# Minibinder variants against an Asgard YbjN domain-containing protein

The target is a YbjN domain-containing protein from the Asgard group.

Target sequence: MTMPEIPETLEKVKGWLDELNLNYFVSQKGNDIMLPYKIEGRTFDVRIAIGPDWMQLFCQIMTTAEIPEDLSEAIHSALLLANFNLNEVTYSIDPEGNIYSENDLPVNTDLVTFKSELGAVVFGYQYFYEQIAPKIGGKVQEMSKQKLGIT

Starting binder sequence: MEITDKDGTLTIVVEGDRDAKVAALRAHGFPVRDDDDEEDLIFLAKIMGAKVIMELGGDPDAVESIEVSEEDGNIIIRVRRKQ

Computed backbone of the complex, before any changes:
């Protein structure tokens, strides 16, 4: 049994996005997709990075520059609790402390799983600003309307 | 980041080293990985150009081309509109 090559995986994912009637941009390298995911007039920028064994679906929640230092520990604790309590939603930080909603999928996944995990990445972003940020309060709560595209 | 609009061409200049480019991309909501190379950053910058023109009230169907280049370490995004 051979693992699919990256171009084969790319064509599969493109086919799924076409079936889901989603607009996307493919990198010249052929291993990266930028997906402006639209829900009810709001756009959430999702990135799909395709590797040989795994693809990563991720959406940026907060940059390090946006995180108030005095709220950093409260945010991290809330993210860990949310990871425990929520299905399919995964929050993460990178080495610089930037915060993401993300999922990793094996390249041999199917459309049903892909669709569910893609939706969960966007839901994680919405859940953070709708449910977590108000509990954190302060500047993080104040960011919610802008981040959700509600003016 | 600098934005100019002249003679039907929107020019976006992202100045600085890699850290400055990454910061500009993240400020516009684009997730960037530590192992992204210059080609990856240029890809994201092209999409950022499309997003900026839509935010300025432009018609995406009116876009003729989006060209991204590097000049003196800066990323230059030129969005040309149809006549």
């Amino acid at each position: 049994m051979t693992m699919p090559e990256i171009p084969e995986t790319l064509e599969k994912v493109k086919g799924w996005l076409d079936e889901l009637n989603l607009n996307y941009f493919v990198s010249q390298k052929g291993n990266d997709i930028m997906l402006p995911y639209k829900i009810e007039g709001r756009t959430f920028d999702v990135r799909i990075a395709i590797g040989p064994d795994w693809m990563q679906l991720f959406c940026q929640i907060m940059t390090t520059a946006e995180i108030p230092e005095d709220l950093s520990e409260a945010i991290h604790s809330a993210l860990l609790l949310a990871n425990f309590n929520l299905n399919e939603v995964t929050y993460s930080i990178d080495p610089e402390g930037n915060i993401y909603s993300e999922n990793d999928l094996p390249v041999n996944t199917d459309l049903v799983t892909f669709k569910s995990e893609l939706g969960a990445v966007v839901f994680g972003y919405q859940y953070f600003y709708e449910q977590i940020a108000p509990k954190i309060g302060g500047k993080v709560q104040e960011m919610s309307k802008q981040k959700l595209g509600i003016t | 980041m600098e934005i100019t609009d002249k003679d039907g061409t929107l020019t976006i200049v992202v100045e600085g080293d890699r850290d400055a480019k990454v910061a500009a991309l993240r400020a516009h909501g684009f997730p960037v990985r530590d192992d992204d190379d210059e080609e990856d950053l240029i890809f994201l910058a092209k999409i950022m150009g499309a997003k900026v023109i839509m935010e300025l009230g432009g018609d995406p169907d009116a876009v003729e081309s989006i060209e991204v280049s590097e000049e003196d370490g800066n990323i230059i995004i030129r969005v040309r509109r149809k006549q």

All structures and binding outcomes described here are computed, not measured.

1. Changing binder valine 32 to glutamate and arginine 33 to tyrosine is predicted to weaken binding greatly. In the starting design, the backbone of loop residue Val32 hydrogen-bonds to target Tyr100, while Arg33 rests against target Phe58, near the like-charged Arg47. The mutant cannot be placed reliably on the target, so its contacts are unknown. The starting design remains the current lead.

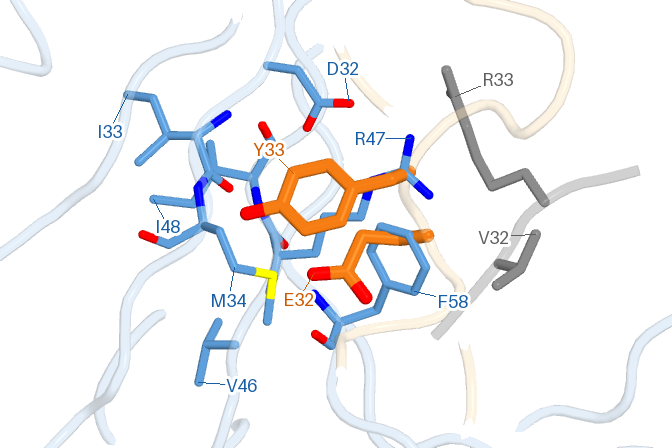
Glu32 and Tyr33 are overlaid on the earlier pose near target Arg47 and Phe58, with old side chains gray, new ones orange and target residues blue. Here and below, any dashes link polar atoms that lie close in one sampled model; the discussion ignores those that don't recur across predictions.

2. The binder substitutions arginine 26 to tyrosine and lysine 51 to tyrosine are predicted to destabilize the complex severely. Arg26, in the first helix, forms salt bridges with target Asp94 and Glu96, and Lys51, in the second, pairs with target Asp45. No dependable binding geometry emerges, plausibly because uncharged tyrosines cannot replace these ionic pairs.

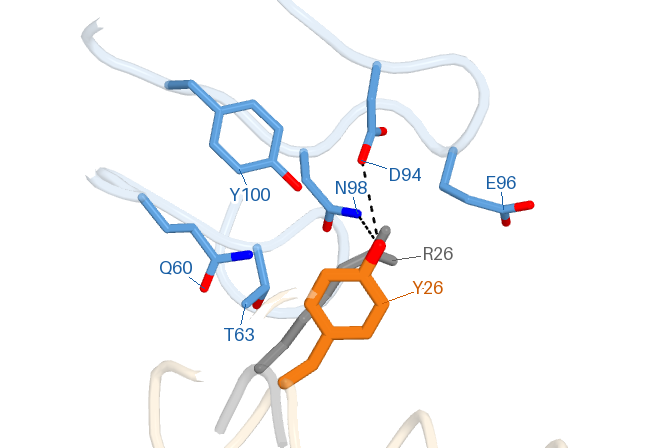
Arginine 26 to tyrosine is shown with target Gln60, Asp94 and Glu96.

3. This mutant converts binder phenylalanine 30 to tyrosine and phenylalanine 43 to alanine, and is predicted to be highly deleterious. Phe30 contacts target Met34, while Phe43 reaches from the second helix across target Phe25, Val26, Ser27, Asp32, Ile33 and Met34. Alanine would probably leave much of that patch uncovered, but the mutant's placement is uncertain, and the hydroxyl added at position 30 may also contribute.

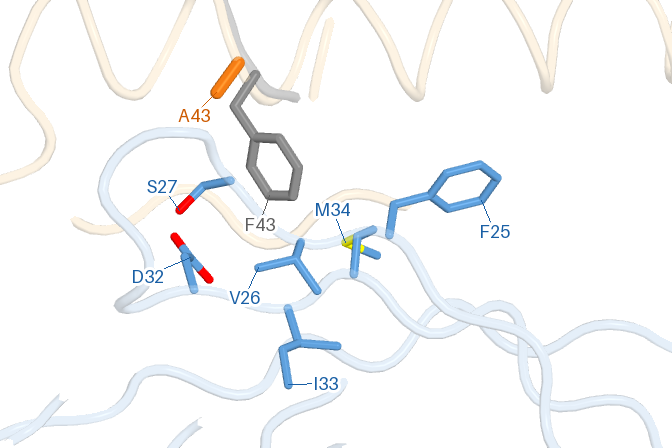
Phenylalanine 43 to alanine is overlaid on the earlier pose beside target Phe25, Ile33 and Met34.

4. Much weaker binding is predicted on changing binder proline 31 to isoleucine and isoleucine 47 to tryptophan. Pro31 nestles among target Arg47, Phe58, Gln60 and Tyr100, with a backbone hydrogen bond to that arginine. Binder Ile47 lies against target Phe25 and Met34. The mutant has no trustworthy bound arrangement; losing proline may loosen the loop, and tryptophan may be too bulky for its site.

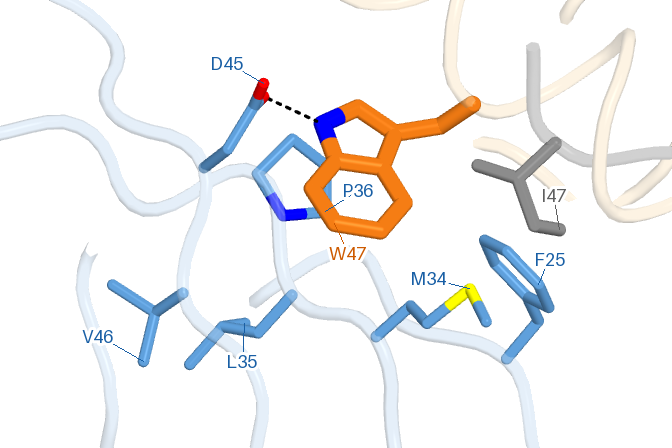
Isoleucine 47 to tryptophan appears with target Phe25, Met34 and Pro36.

5. Taking binder aspartate 37 to tryptophan and phenylalanine 43 to leucine is predicted to be strongly destabilizing. Tryptophan cannot keep the salt bridge from Asp37 to target Lys29, and leucine, though hydrophobic, lacks the flat ring that covers the patch around target Phe25. Either loss could matter, and the mutant's position is too uncertain to show what replaces those contacts.

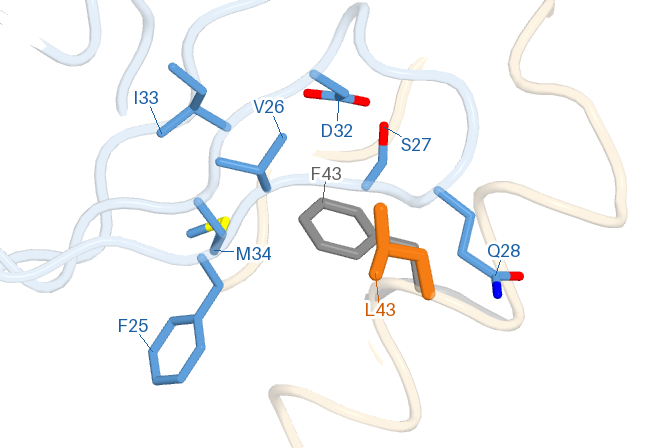
Phenylalanine 43 to leucine is superimposed on the earlier pose near target Phe25, Ser27 and Met34.

6. In the binder, valine 32 to glutamate with glutamate 39 to tryptophan is predicted to weaken binding sharply. In the current lead, Val32 bonds through its backbone to target Tyr100, and Glu39 leans on target Lys29. No reliable complex is obtained. Glu32 is shared with mutant 1, which makes it suspect, but each time another substitution could be responsible.

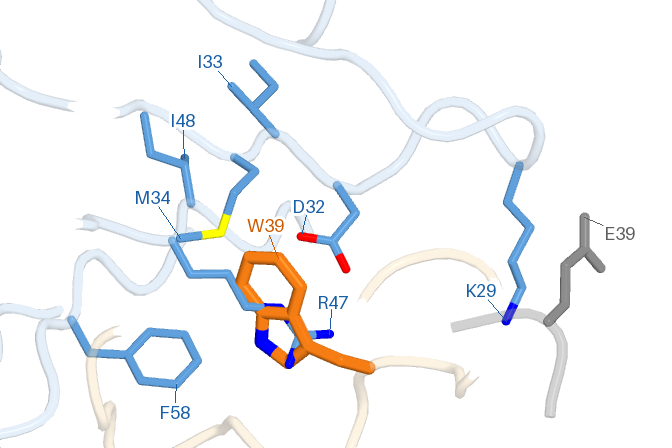
Glutamate 39 to tryptophan is overlaid on the earlier pose with target Lys29, Asp32 and Arg47.

7. Changing binder aspartate 40 to alanine and isoleucine 53 to leucine is predicted to stabilize the complex. Asp40 forms a salt bridge with target Lys29 but also sits near the negative charge of target Asp32. Ala40 only grazes target Asp32 and Arg47, and binder Leu44 gains contact with target Met34. Relief of repulsion may outweigh the lost salt bridge. Position 53 has no persistent target contact before or after, though it could act through the second helix. This mutant becomes the current lead.

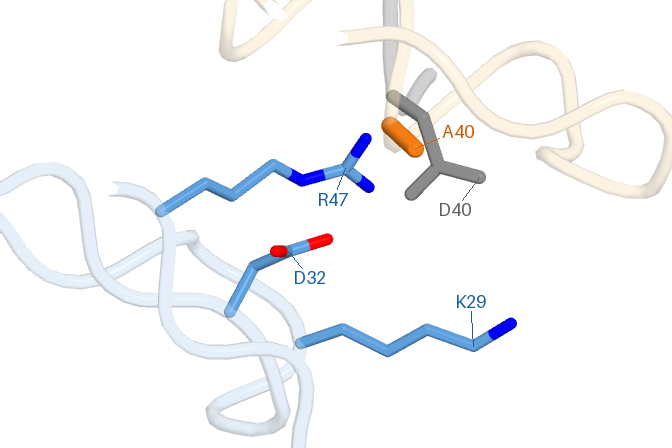
Aspartate 40 to alanine is shown among target Lys29, Asp32 and Arg47.

8. The binder substitutions arginine 26 to histidine and valine 32 to leucine are predicted to be very deleterious. His26 keeps the backbone hydrogen bond to target Gln60, adds another bond to it, and still touches target Thr63 and Asn98. However, the salt bridges to target Asp94 and Glu96 disappear, as does binder Leu44's contact with target Met34. Since Leu32 preserves the backbone bond to target Tyr100, losing arginine's charge and reach seems the likelier cause.

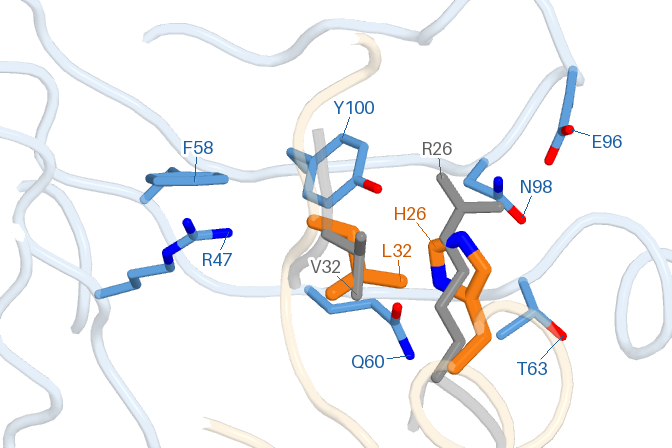
Arginine 26 to histidine and valine 32 to leucine appear with target Gln60, Glu96 and Tyr100.

9. This mutant converts binder lysine 21 to leucine and aspartate 34 to serine, and is predicted to strengthen binding. Asp34 rests on target Pro95, close to the acidic Asp94 and Glu96 on either side. Neutral Ser34 merely brushes Pro95, so reduced repulsion is a reasonable explanation, even though binder Leu44 loses contact with target Met34. Position 21 makes no lasting target contact in either form, but an effect through the first helix cannot be excluded. Both substitutions join the current lead.

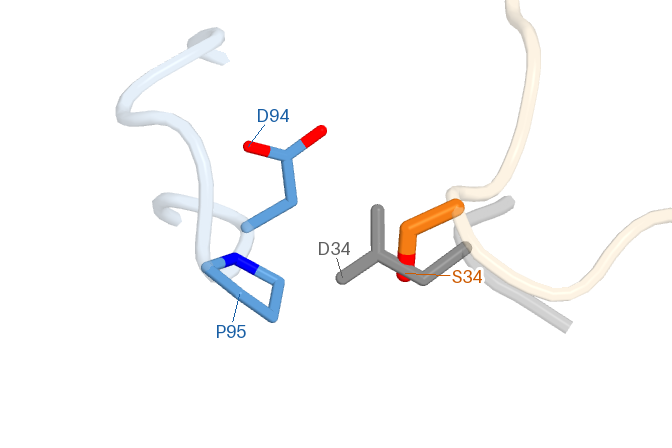
Aspartate 34 to serine is shown beside target Asp94 and Pro95.

10. Taking binder glutamate 39 to phenylalanine and phenylalanine 43 to tryptophan is predicted to destabilize the complex greatly. Position 39 trades its hydrogen bond to the backbone of target Lys29 for contact with target Asp32 and Arg47. Trp43 hydrogen-bonds to target Ser27 but leaves the hydrophobic Phe25, Val26, Ile33 and Met34. The binder shifts, and its Arg26 loses the salt bridge to target Asp94. The larger side chains may fit only by displacing better interactions.

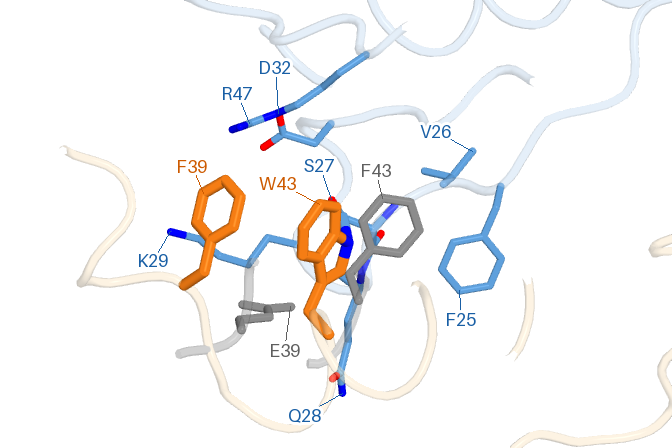
Glutamate 39 to phenylalanine and phenylalanine 43 to tryptophan appear with target Ser27, Lys29, Asp32 and Arg47.

11. In the binder, proline 31 to valine with isoleucine 47 to phenylalanine is predicted to weaken binding substantially. Val31 retains proline's contacts and adds target Cys59 and Gln60, while Phe47 keeps target Phe25 and Met34 and reaches Pro36. Yet binder Val32 loses its backbone hydrogen bond to target Tyr100. Proline may shape the loop for that bond, which could matter more than extra packing, although Phe47 may carry its own cost.

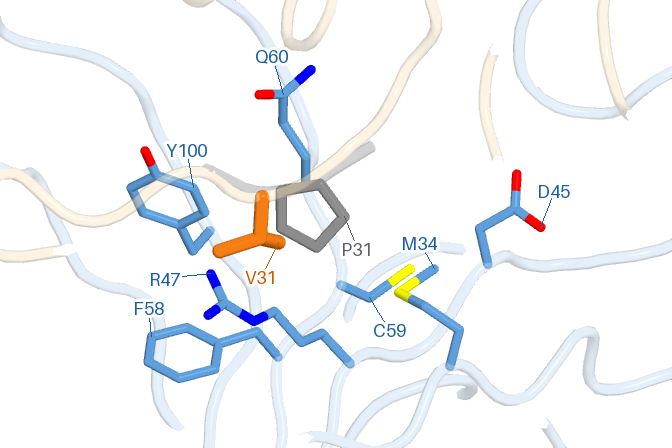
Proline 31 to valine is shown with target Arg47, Phe58, Gln60 and Tyr100.

12. Changing binder serine 34 to tryptophan and phenylalanine 43 to methionine is predicted to be deleterious. Trp34 spreads over target Asp94, Pro95 and Glu96, where serine hardly reaches Pro95. Met43 holds target Ser27, Asp32 and Met34 but gives up Phe25, Val26 and Ile33, and binder Pro31 exchanges target Tyr100 for Met34 and Asp45. The added loop contacts apparently fail to offset these losses.

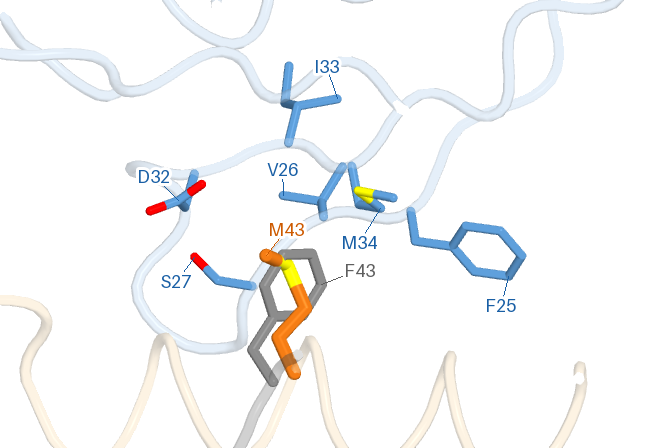
Phenylalanine 43 to methionine appears beside target Phe25, Val26, Ile33 and Met34.

13. A large destabilization is predicted on converting binder arginine 26 to glutamate and phenylalanine 30 to asparagine. Glutamate would bring a negative charge toward arginine's former partners, target Asp94 and Glu96, while asparagine puts a polar group in place of the ring touching target Met34. Repulsion is a plausible cause, but the mutant has no credible docked structure to confirm it.

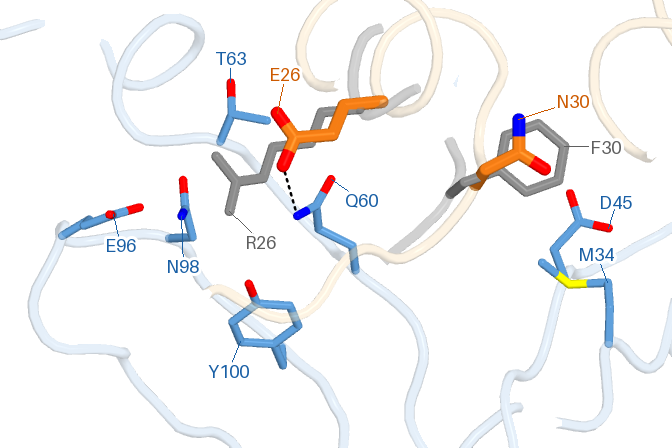
Arginine 26 to glutamate and phenylalanine 30 to asparagine are shown with target Met34, Gln60 and Glu96.

14. Pairing binder arginine 26 to glutamate with phenylalanine 43 to isoleucine is predicted to weaken binding severely. The charge reversal again rules out the salt bridges to target Asp94 and Glu96, and branched isoleucine probably cannot match the ring's coverage around target Phe25. The binding mode is unresolved, and the two effects cannot be separated.

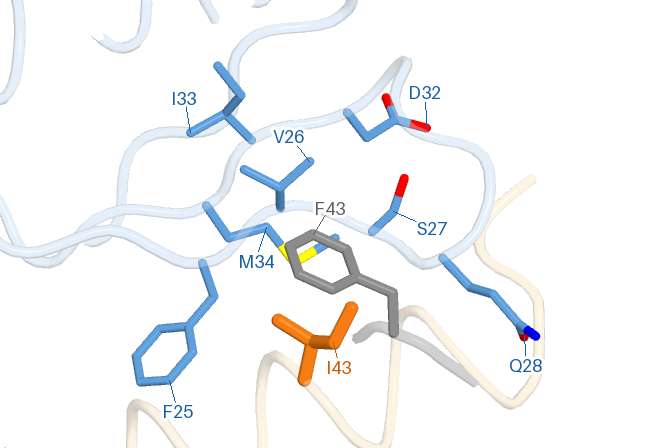
Phenylalanine 43 to isoleucine is drawn with target Phe25, Ser27 and Met34.

15. The binder substitutions arginine 26 to glutamate and phenylalanine 43 to histidine are predicted to be strongly deleterious. Histidine keeps a flat ring but is smaller and more polar, which may suit target Phe25, Val26 and Ile33 poorly. With Glu26 also present and no reliable placement, the result says little about histidine alone.

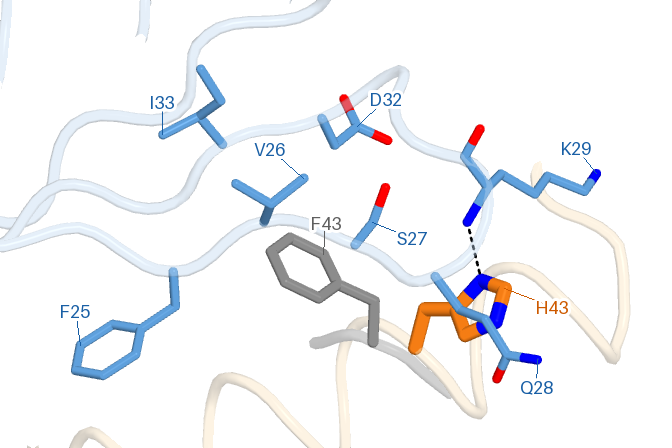
Phenylalanine 43 to histidine is shown near target Phe25, Ser27 and Ile33.

16. Taking binder phenylalanine 30 to isoleucine and isoleucine 47 to methionine is predicted to be beneficial. Whereas Phe30 sits against target Met34, Ile30 only skims Met34 and Gln60. Met47 keeps the same partners as isoleucine, target Phe25 and Met34. Flexible methionine might fit that hydrophobic surface more comfortably, but the contacts do not explain the gain. Both substitutions pass into the current lead.

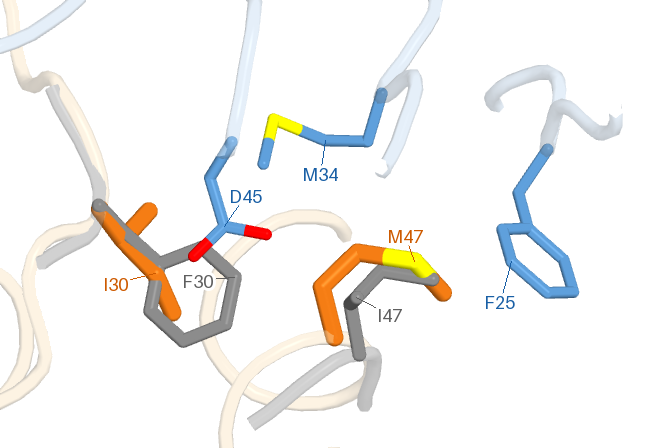
Phenylalanine 30 to isoleucine and isoleucine 47 to methionine appear with target Phe25, Met34 and Asp45.

17. This mutant converts binder arginine 33 to threonine and aspartate 36 to tryptophan, and is predicted to destabilize the complex greatly. Threonine removes a positive charge near target Arg47 but may be too short to reach target Phe58 as Arg33 does. Tryptophan forfeits the salt bridge from Asp36 to target Arg47. These losses may outweigh any relief of repulsion, though the mutant cannot be positioned with confidence. The current lead is unchanged.

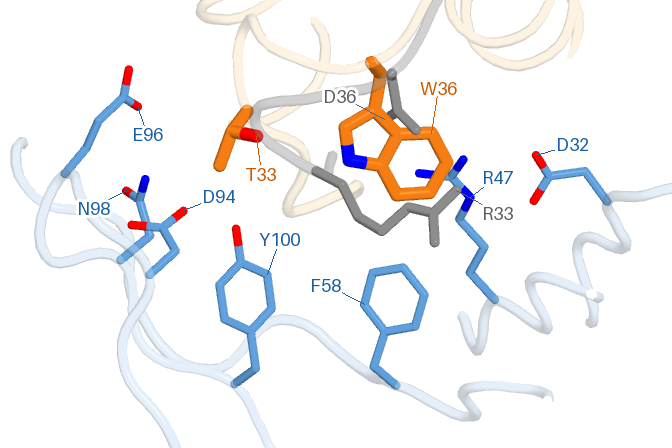
Arginine 33 to threonine and aspartate 36 to tryptophan are overlaid on the earlier pose near target Arg47 and Phe58.

The best design overall is mutant 16, which carries Leu21, Ile30, Ser34, Ala40, Met47 and Leu53. Its interface is modelled with confidence, and it is predicted to bind far better than the starting design.

Final binder sequence: MEITDKDGTLTIVVEGDRDALVAALRAHGIPVRSDDDEEALIFLAKMMGAKVLMELGGDPDAVESIEVSEEDGNIIIRVRRKQ

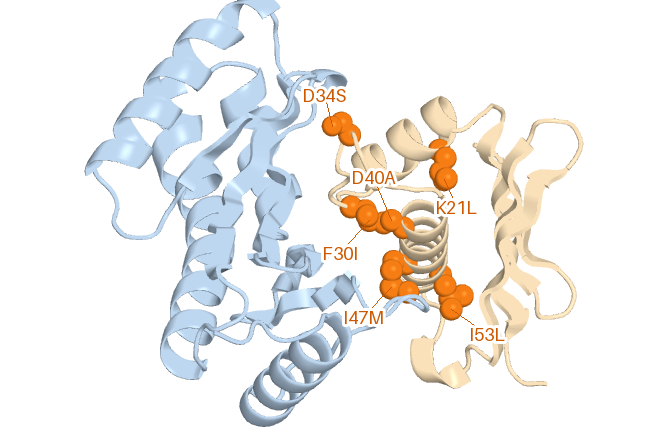
The whole final complex is shown with the target pale blue, the binder pale orange and side chains that differ from the start as orange spheres.

The predictions favor a binder that combines matched charges, a closely fitted loop and a hydrophobic helix face. Because substitutions come in pairs, the preference at each position is an inference. Binder position 26 appears to need a long, positive side chain, as arginine provides, to reach target Asp94 and Glu96. The best design also pairs binder Asp36 with target Arg47, binder Asp37 with target Lys29, and binder Lys51 with target Asp45.

In the binder's loop, the favored arrangement keeps Pro31 and Val32, whose backbones hydrogen-bond to target Arg47 and Tyr100 respectively, and lays Arg33 against target Phe58. On the second helix, phenylalanine is preferred at position 43 to span the target patch formed by Phe25 to Ser27 and Asp32 to Met34. Medium-sized hydrophobic side chains, binder Leu44 and Met47, complete the cover over target Met34.

The predictions also favor small, neutral residues at binder positions 34 and 40, where aspartates face acidic target residues. They argue against removing or reversing the charge at position 26, replacing Pro31 or Phe43, and placing glutamate at 32 or bulky aromatics at 36, 37, 39 or 47. Extra contacts are not expected to help when they cost the loop's backbone bonding, the Arg26 salt bridges or the fit of Phe43.